The target is energy transducer TonB from Gracilimonas sp.

Target sequence: MNKSVLLIFLLTFIISCTNGNDNQVFEFIACTEQGAPIEFLKVTEKPTFANGEVIKENAAQYPEMARRNDIEGVVEVSFEITSNGEAHDVYISNGIGGGADETSLSVVQNSQFVPAKFKNNPQCVRTKASVLFELDNPDNVILSLEFND

Starting nanobody sequence: QVQLQESGGGLVQAGGSLRLSCAASGRTFRFYNIGWFRQAPGKEREFVATVSWNDGSTVYADFVKGRFTLSRDNAKNMVYLQMNSLKPEDTAVYYCGAGLPLGGRSEAEGYQYWGQGTQVTVSS

Structure prediction before any mutation:
């Protein structure tokens, strides 16, 4: 009696796990050639950092010039995550100065990613990251990927 | 670092109203999206509403259907969730979260800091 009930629960659990992941779709900007129109694509898996996370704490050192001049805030970085998980075409879309913009470019350029995927097929997408510099917490520069709804 | 404290939960009859408050500490509160999520027993934490750090724009979950209104006061480090026309299915612990500047507004993974939660119970 108990063994039969246990077997049924095990089977149901396995089926639920495999079916849930393929139905959710997210929209991203496709990687484009310079000068081409913006195109959108759909993915079933969003990009992440290589460890599977979308937030990295202690991601960089706070530039001393920024600290000394009380410069804090959000640097926005626009870039492509290629189908190989590399950052390409990286630029600052909104900067704060004091060395923070250069720090933010470097940390994104040197990061590795798990690419976005459509049903297990890697895709190249354009996305953004934020790099947050806080004077109240200067030892923890926080890097995060933009989360599309 | 941002610390968050919810208040304003309680027991209310269906059709009634509550106002939840999220008090935040820290001088950098203004750099975070502030979102409300809720969690009923045995369920995943689900998105309710969020207000953007940079322009004050709001996003609401579909199930609120104009019943909830979110507002933000950066001078007081406060966010308010006005909940009207409450239903028994709104019963949950409500959490406020501080989300990263470009972070996803409707997904819990984009929120770095969380309050302790406040219980909302709607009786039929």
């Amino acid at each position: 009696m108990n063994k039969s009930v246990l077997l049924i629960f095990l089977l149901t659990f396995i089926i639920s796990c495999t079916n849930g992941n393929d139905n959710q779709v997210f929209e991203f900007i496709a990687c484009t050639e310079q000068g081409a129109p913006i195109e959108f694509l759909k993915v079933t898996e969003k990009p992440t950092f290589a460890n599977g996370e979308v937030i990295k704490e202690n991601a960089a050192q706070y530039p001393e010039m920024a600290r000394r001049n009380d410069i804090e805030g959000v640097v926005e970085v626009s870039f492509e995550i290629t189908s190989n998980g590399e950052a390409h075409d990286v630029y600052i879309s909104n900067g704060i100065g004091g060395g923070a913009d250069e720090t933010s470019l470097s940390v994104v350029q040197n990061s590795q990613f798990v690419p976005a995927k459509f049903k297990n097929n890697p895709q190249c997408v354009r996305t953004k990251a934020s790099v947050l510099f806080e004077l109240d917490n200067p030892d923890n520069v926080i890097l995060s990927l933009e989360f599309n709804d | 670092q941002v610390q968050l404290q919810e208040s304003g939960g309680g027991l209310v009859q269906a059709g009634g109203s509550l106002r939840l408050s999220c008090a935040a500490s820290g001088r950098t509160f203004r750099f975070y999206n502030i979102g409300w999520f809720r969690q009923a027993p045995g369920k995943e934490r689900e998105f309710v509403a969020t207000v953007s750090w940079n322009d004050g724009s709001t996003v609401y979950a579909d199930f609120v259907k104009g019943r909830f209104t979110l507002s933000r006061d950066n001078a007081k480090n406060m966010v308010y969730l006005q909940m009207n026309s409450l239903k028994p299915e709104d019963t949950a612990v409500y959490y406020c979260g501080a989300g990263l500047p470009l972070g996803g507004r409707s997904e819990a993974e984009g929120y770095q800091y969380w309050g302790q939660g406040t219980q909302v119970t709607v009786s039929s």

All structures here are computed, and every effect on binding is a prediction drawn from them rather than a measurement.

The first step, p.Leu102Lys, is classed as roughly neutral for predicted affinity. Leu102, in the binder's CDR3 loop, rests against target Glu76, Lys128, Ala129, Ser130 and Glu146, whereas the lysine meets target Ile55 in a shifted pose. The binder's backbone gains hydrogen bonds to target Ser130 and Asp149, but its Gln112 lets go of target Glu57. Gains and losses may cancel, and the starting design remains the reference.

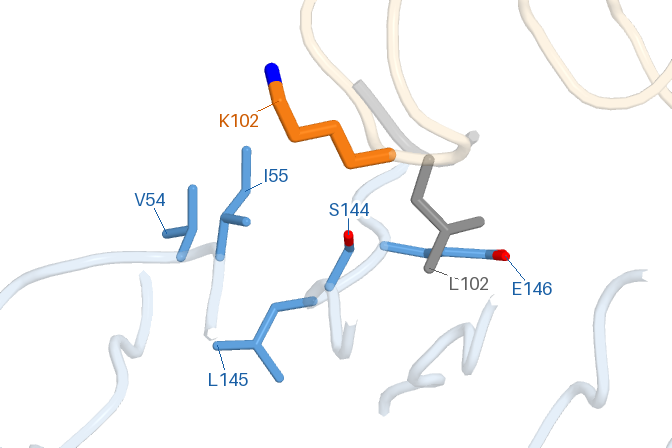
The replacement p.Leu102Lys near target Ile55 and Glu146, with the old binder overlaid on the new pose, the old side chain gray, the new one orange and target residues blue. Here and below, any dashes link polar atoms that lie close in one sampled model; the description keeps to bonds found in a majority of the models.

Modeling suggests that, upon p.Gln112Lys, the binder gains affinity. In CDR3, glutamine's hydrogen bond to target Glu57 becomes a salt bridge, and the lysine also lies against target Ile142. Its charged tip and aliphatic stem plausibly suit an acid beside a nonpolar surface. This variant becomes the reference.

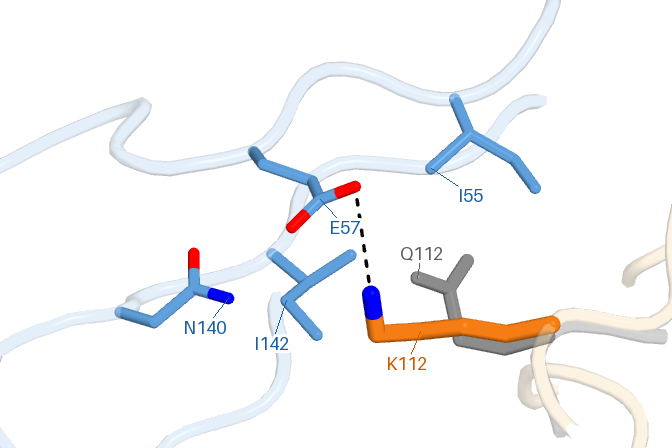
The replacement p.Gln112Lys beside target Glu57 and Ile142.

Swapped into the reference, p.Leu102Gly boosts predicted binding and is kept. The leucine's broad contacts disappear, as does its backbone bond with target Phe147. Instead, the glycine backbone bonds to target Ser144, and binder Pro101 reaches target Ser130. Removing the side chain may let the loop settle more comfortably against the target's strands.

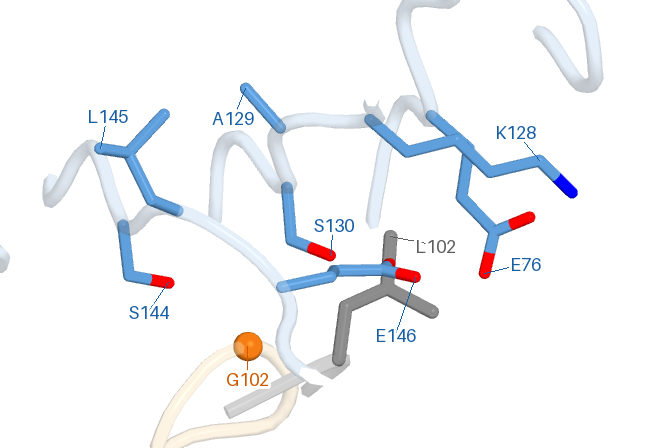
The replacement p.Leu102Gly with target Glu76, Ser130 and Ser144.

With p.Phe31Glu + p.Tyr32Glu, the binder is expected to bind far less avidly, and the reference stands. In CDR1, Phe31 covers target Glu72, Gly73, Val74 and Leu132, while Tyr32 touches target Leu132 and hydrogen-bonds to Glu134. The variant cannot be placed reliably. Carboxylates probably make poor substitutes for rings on a nonpolar patch bordered by acids.

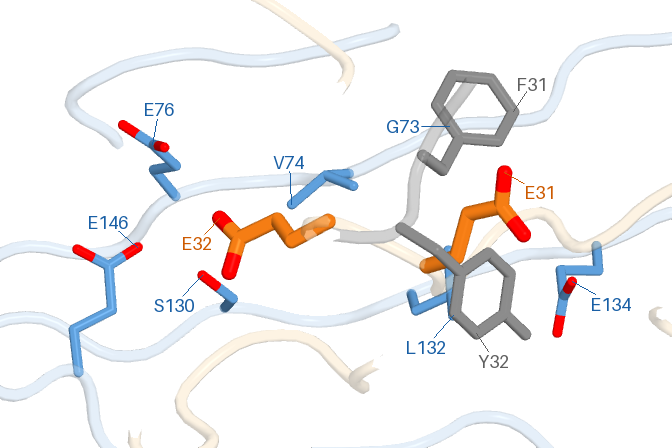
The pair p.Phe31Glu + p.Tyr32Glu, overlaid on the earlier pose near target Val74, Leu132 and Glu134.

The mutant p.Thr28Tyr + p.Pro101Gln is predicted to be strongly affinity-reducing and is dropped. In the reference, binder Thr28 hydrogen-bonds to target Glu134, and binder Pro101 sits on target Val74, Ser130 and Leu132. No dependable pose emerges for the variant, so either the added bulk in CDR1 or the loss of the rigid, nonpolar proline could be responsible.

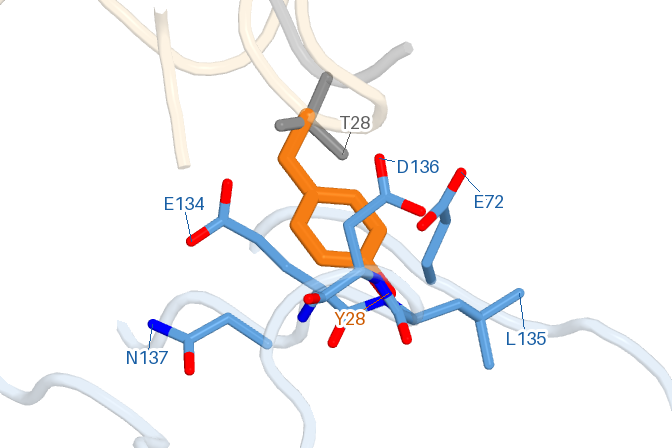
The replacement p.Thr28Tyr, overlaid on the earlier pose near target Glu134 and Asp136.

Upon p.Phe31Gln + p.Leu100Tyr, modeling suggests a large loss of affinity, and neither replacement is kept. Of the phenylalanine's partners, glutamine retains only target Val74. In CDR3, tyrosine preserves the leucine's contacts with target Ile55 and Ile142 and adds Leu132. Lost aromatic packing in CDR1 is a likely cost, although this step does not separate the two changes.

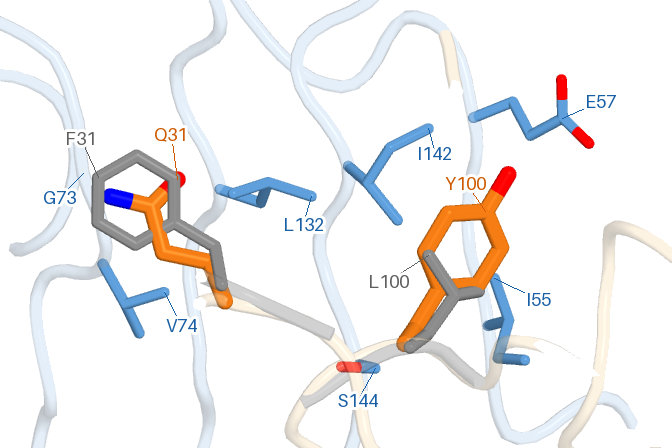
The pair p.Phe31Gln + p.Leu100Tyr with target Ile55, Val74, Leu132 and Ile142.

Introduced into the reference, p.Thr28His + p.Gly102Val severely impairs computed binding and is discarded. The threonine bonds to target Glu134 and the glycine backbone to target Ser144, but where their successors sit is uncertain. A ring in CDR1 or a branched residue in CDR3 might disturb these close approaches.

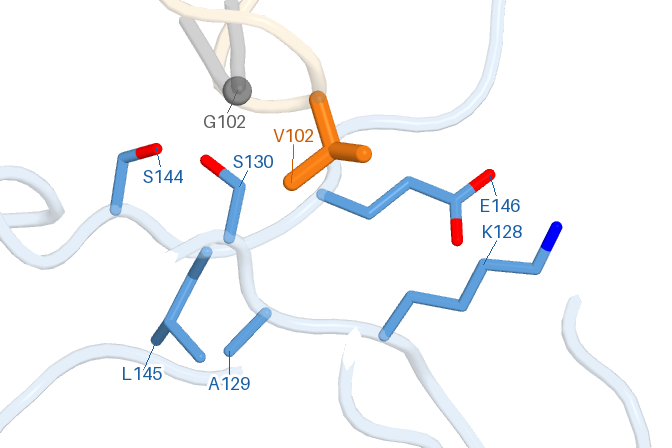
The replacement p.Gly102Val near target Ser130 and Ser144.

With p.Asn54Tyr, the models indicate, the binder may well bind far less avidly, so the asparagine stays. This CDR2 residue only grazes target Glu76, and tyrosine finds no lasting partner. The contacts do not explain so large a loss.

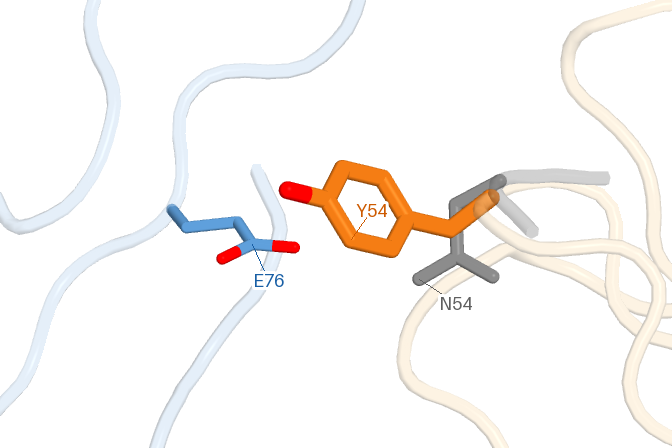
The replacement p.Asn54Tyr beside target Glu76.

The mutant p.Gly103Arg is computed to be affinity-enhancing and becomes the reference. Where the CDR3 glycine scarcely reaches target Ser144 and Leu145, arginine lies along target Val54 and Ser144 and hydrogen-bonds to the Leu145 backbone. Binder Thr28 and Glu107 gain contact with target Asp136 and Phe147, respectively, though binder Gly102 loses its bond to Ser144. Arginine seems to contribute reach and hydrogen bonding, since it forms no salt bridge.

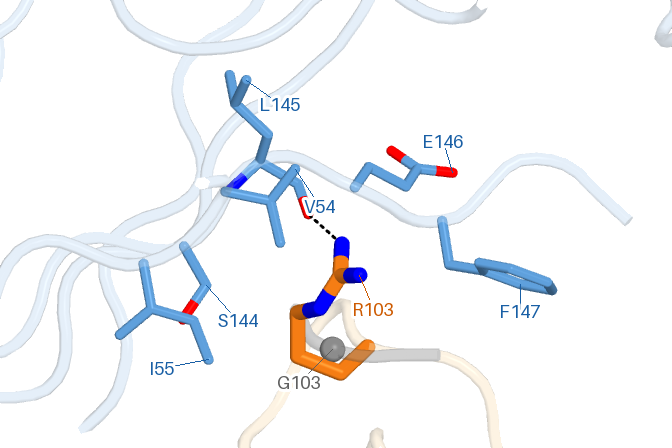
The replacement p.Gly103Arg with target Val54, Ser144 and Leu145.

Modeling suggests that p.Thr28Ser + p.Phe31Tyr raises affinity, and both replacements enter the reference. Serine keeps the hydrogen bond to target Glu134 while giving up contact with Asp136. Tyrosine preserves the ring's packing and adds a hydrogen bond to the backbone of target Glu72, and binder Arg27 now touches target Leu135. Neither replacement can be credited alone.

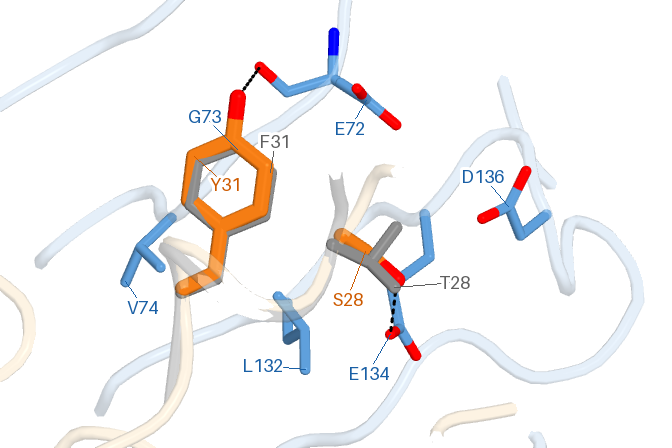
The pair p.Thr28Ser + p.Phe31Tyr with target Glu72, Val74 and Glu134.

Placed in this reference, p.Tyr32Asn + p.Pro101Leu sharply weakens predicted binding and is set aside. Both original residues lean on target Leu132, and the tyrosine also bonds to target Glu134. The variant has no trustworthy pose, but losing the aromatic ring or the proline's backbone constraint could undo this shared packing.

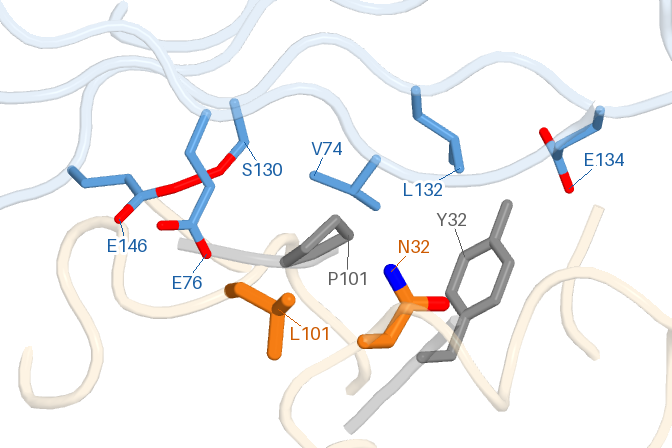
The pair p.Tyr32Asn + p.Pro101Leu near target Ser130, Leu132 and Glu134.

With p.Arg103Gly, the binder is expected to bind less avidly, and arginine is retained. The reversion removes the packing against target Val54 and the bond to the Leu145 backbone. New backbone bonds from binder Arg105 and Ser106 to target Asp149 apparently fail to compensate.

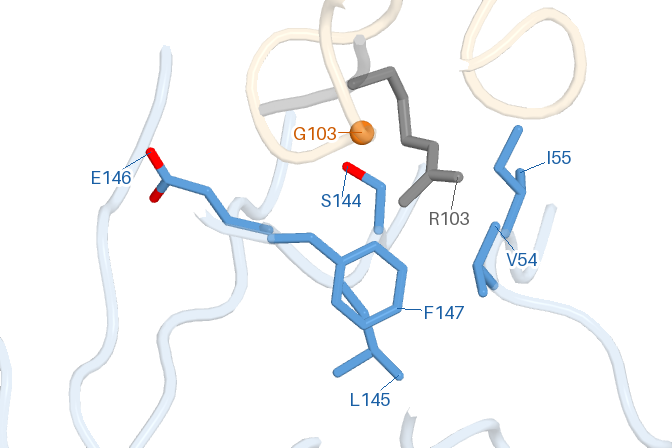
The replacement p.Arg103Gly with target Val54, Ser144 and Leu145.

For p.Gly102Leu + p.Arg103Gly, the predicted class is strongly affinity-reducing, leaving the reference unchanged. The arginine's contacts vanish again. Leucine recovers its former partners, including target Ser130, while binder Pro101 loses target Ser130 and Leu132. The loss exceeds that from p.Arg103Gly alone, suggesting that leucine makes its many contacts at its neighbor's expense.

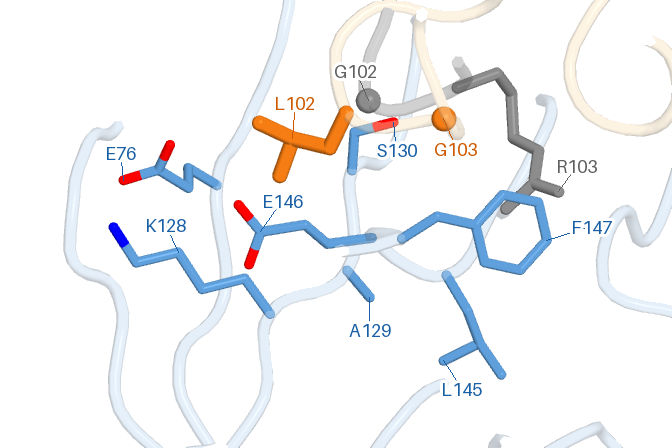
The pair p.Gly102Leu + p.Arg103Gly with target Ser130, Leu145 and Phe147.

Upon p.Tyr31Thr, the modeled binder loses much of its affinity, and the replacement is rejected. Threonine merely brushes target Gly73 and Leu132, without the tyrosine's packing on Val74 or its bond to the Glu72 backbone. It seems too short to cover this patch, and a new salt bridge from binder Arg105 to target Asp149 does not make up the difference.

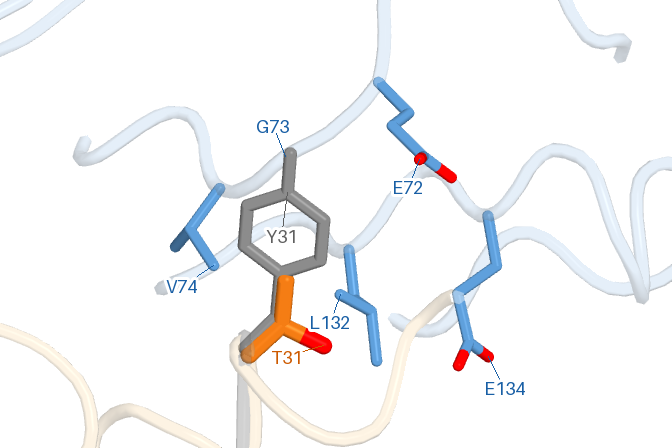
The replacement p.Tyr31Thr with target Glu72, Gly73, Val74 and Leu132.

Swapped into the reference, p.Ser28Arg + p.Gly102Gln greatly impairs predicted binding and is not adopted. The serine bonds to target Glu134, and the glycine by now pairs backbone to backbone with target Phe147. The variant's placement is unresolved. Crowding at either site is plausible, even though arginine's charge would complement the nearby acids.

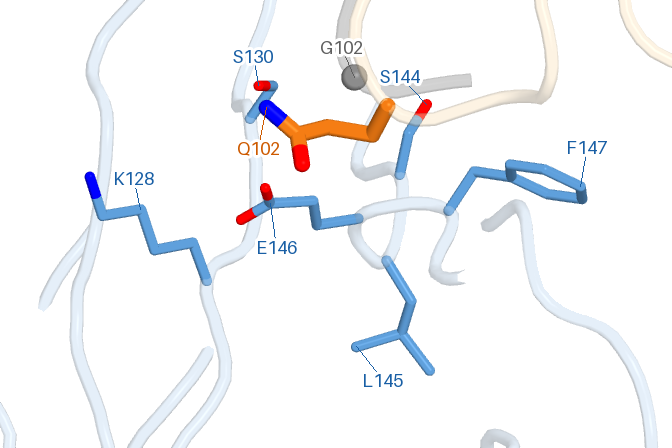
The replacement p.Gly102Gln, overlaid on the earlier pose near target Ser130 and Phe147.

With p.Tyr31Phe + p.Gly110Glu, the binder is predicted to bind more avidly, and the pair is carried forward. Phenylalanine keeps the aromatic packing without the bond to target Glu72, so the hydroxyl appears dispensable. In CDR3, glutamate lies against target Phe147, where glycine had no stable contact, while binder Lys112 leaves target Ile142. The new packing may help, but its contribution is not isolated.

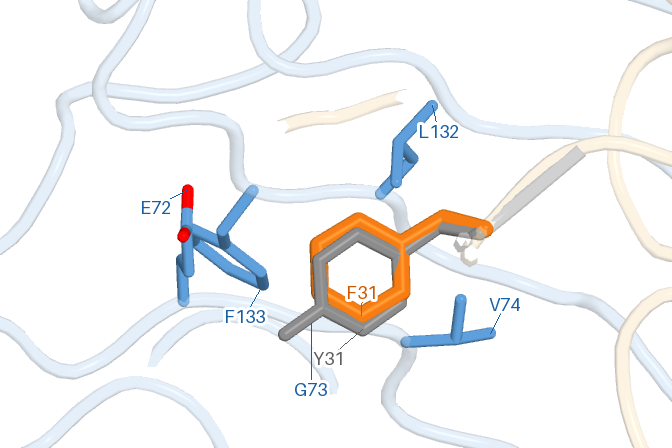
The replacement p.Tyr31Phe with target Glu72, Val74 and Leu132.

The mutant p.Ser28Gln is classed as strongly affinity-reducing in the models, so serine stays. The hydrogen bond to target Glu134 is lost, and glutamine meets target Val74 in a shifted pose. Binder Arg27 loses its packing on target Glu72, and binder Arg103 and Glu107 part from target Phe147. The longer side chain probably cannot reproduce serine's short-range bond.

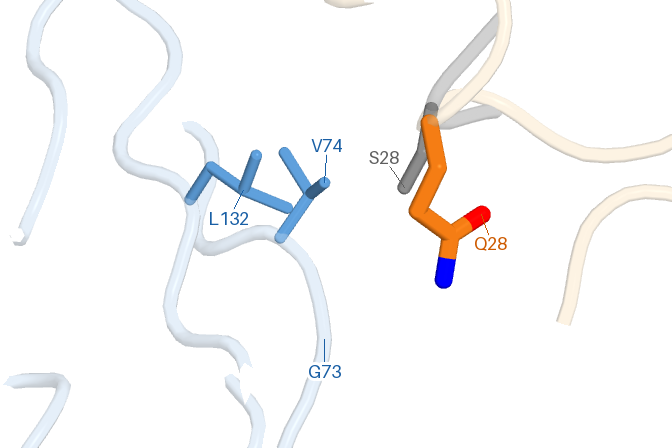
The replacement p.Ser28Gln near target Gly73, Val74 and Leu132, with the old binder overlaid on the new pose.

Modeling suggests that, upon p.Ser28Thr + p.Asn54Phe, affinity falls steeply, and the reference holds. Threonine maintains the bond to target Glu134, while phenylalanine only skims target Glu76, as asparagine did, and Asn94. Binder Gly102, Glu107 and Glu110 all lose contact with target Phe147. The earlier p.Asn54Tyr result casts suspicion on the aromatic replacement, but the local contacts offer no mechanism.

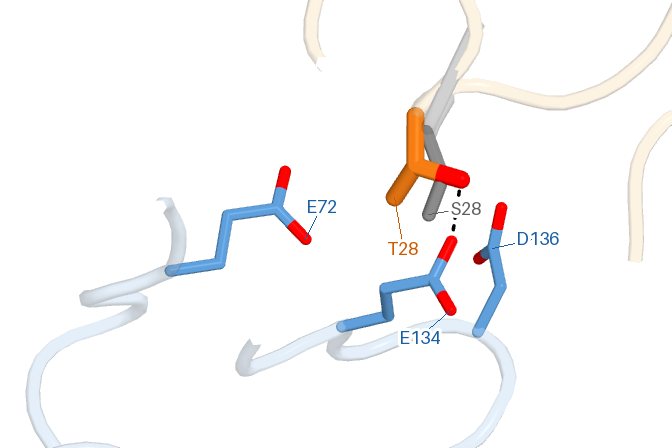
The replacement p.Ser28Thr with target Glu72, Glu134 and Asp136.

The best design overall carries p.Thr28Ser + p.Leu102Gly + p.Gly103Arg + p.Gly110Glu + p.Gln112Lys. Its interface is modeled with confidence, and it is predicted to bind far better than the starting nanobody.

Final sequence: QVQLQESGGGLVQAGGSLRLSCAASGRSFRFYNIGWFRQAPGKEREFVATVSWNDGSTVYADFVKGRFTLSRDNAKNMVYLQMNSLKPEDTAVYYCGAGLPGRGRSEAEEYKYWGQGTQVTVSS

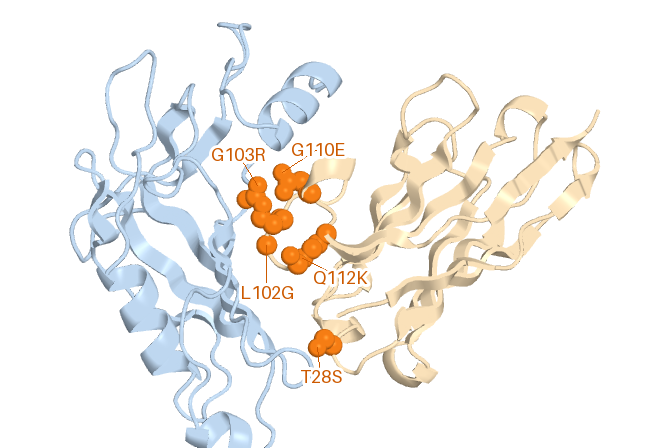
The whole final complex, with the target pale blue, the binder pale orange and side chains that differ from the start as orange spheres.

The predictions favor a binder that covers the target's nonpolar strand surface and meets the surrounding acids with polar or basic groups. In CDR1, this means phenylalanine or tyrosine at position 31 over target Val74 and Leu132, and serine or threonine at 28 for target Glu134. Binder Arg27 pairs with target Glu72, while binder Tyr32, Trp53, Leu100 and Pro101 complete the packing, though none of these is varied alone.

In CDR3, the best-supported choices are glycine at 102, arginine at 103 reaching the backbone of target Leu145, and lysine at 112 opposite target Glu57. Glutamate at 110, against target Phe147, has support only as part of a pair. The predictions disfavor nonaromatic polar residues at binder position 31, long or bulky side chains at 28, aromatic rings at 54 and a return to leucine at 102, however extensive its contacts look.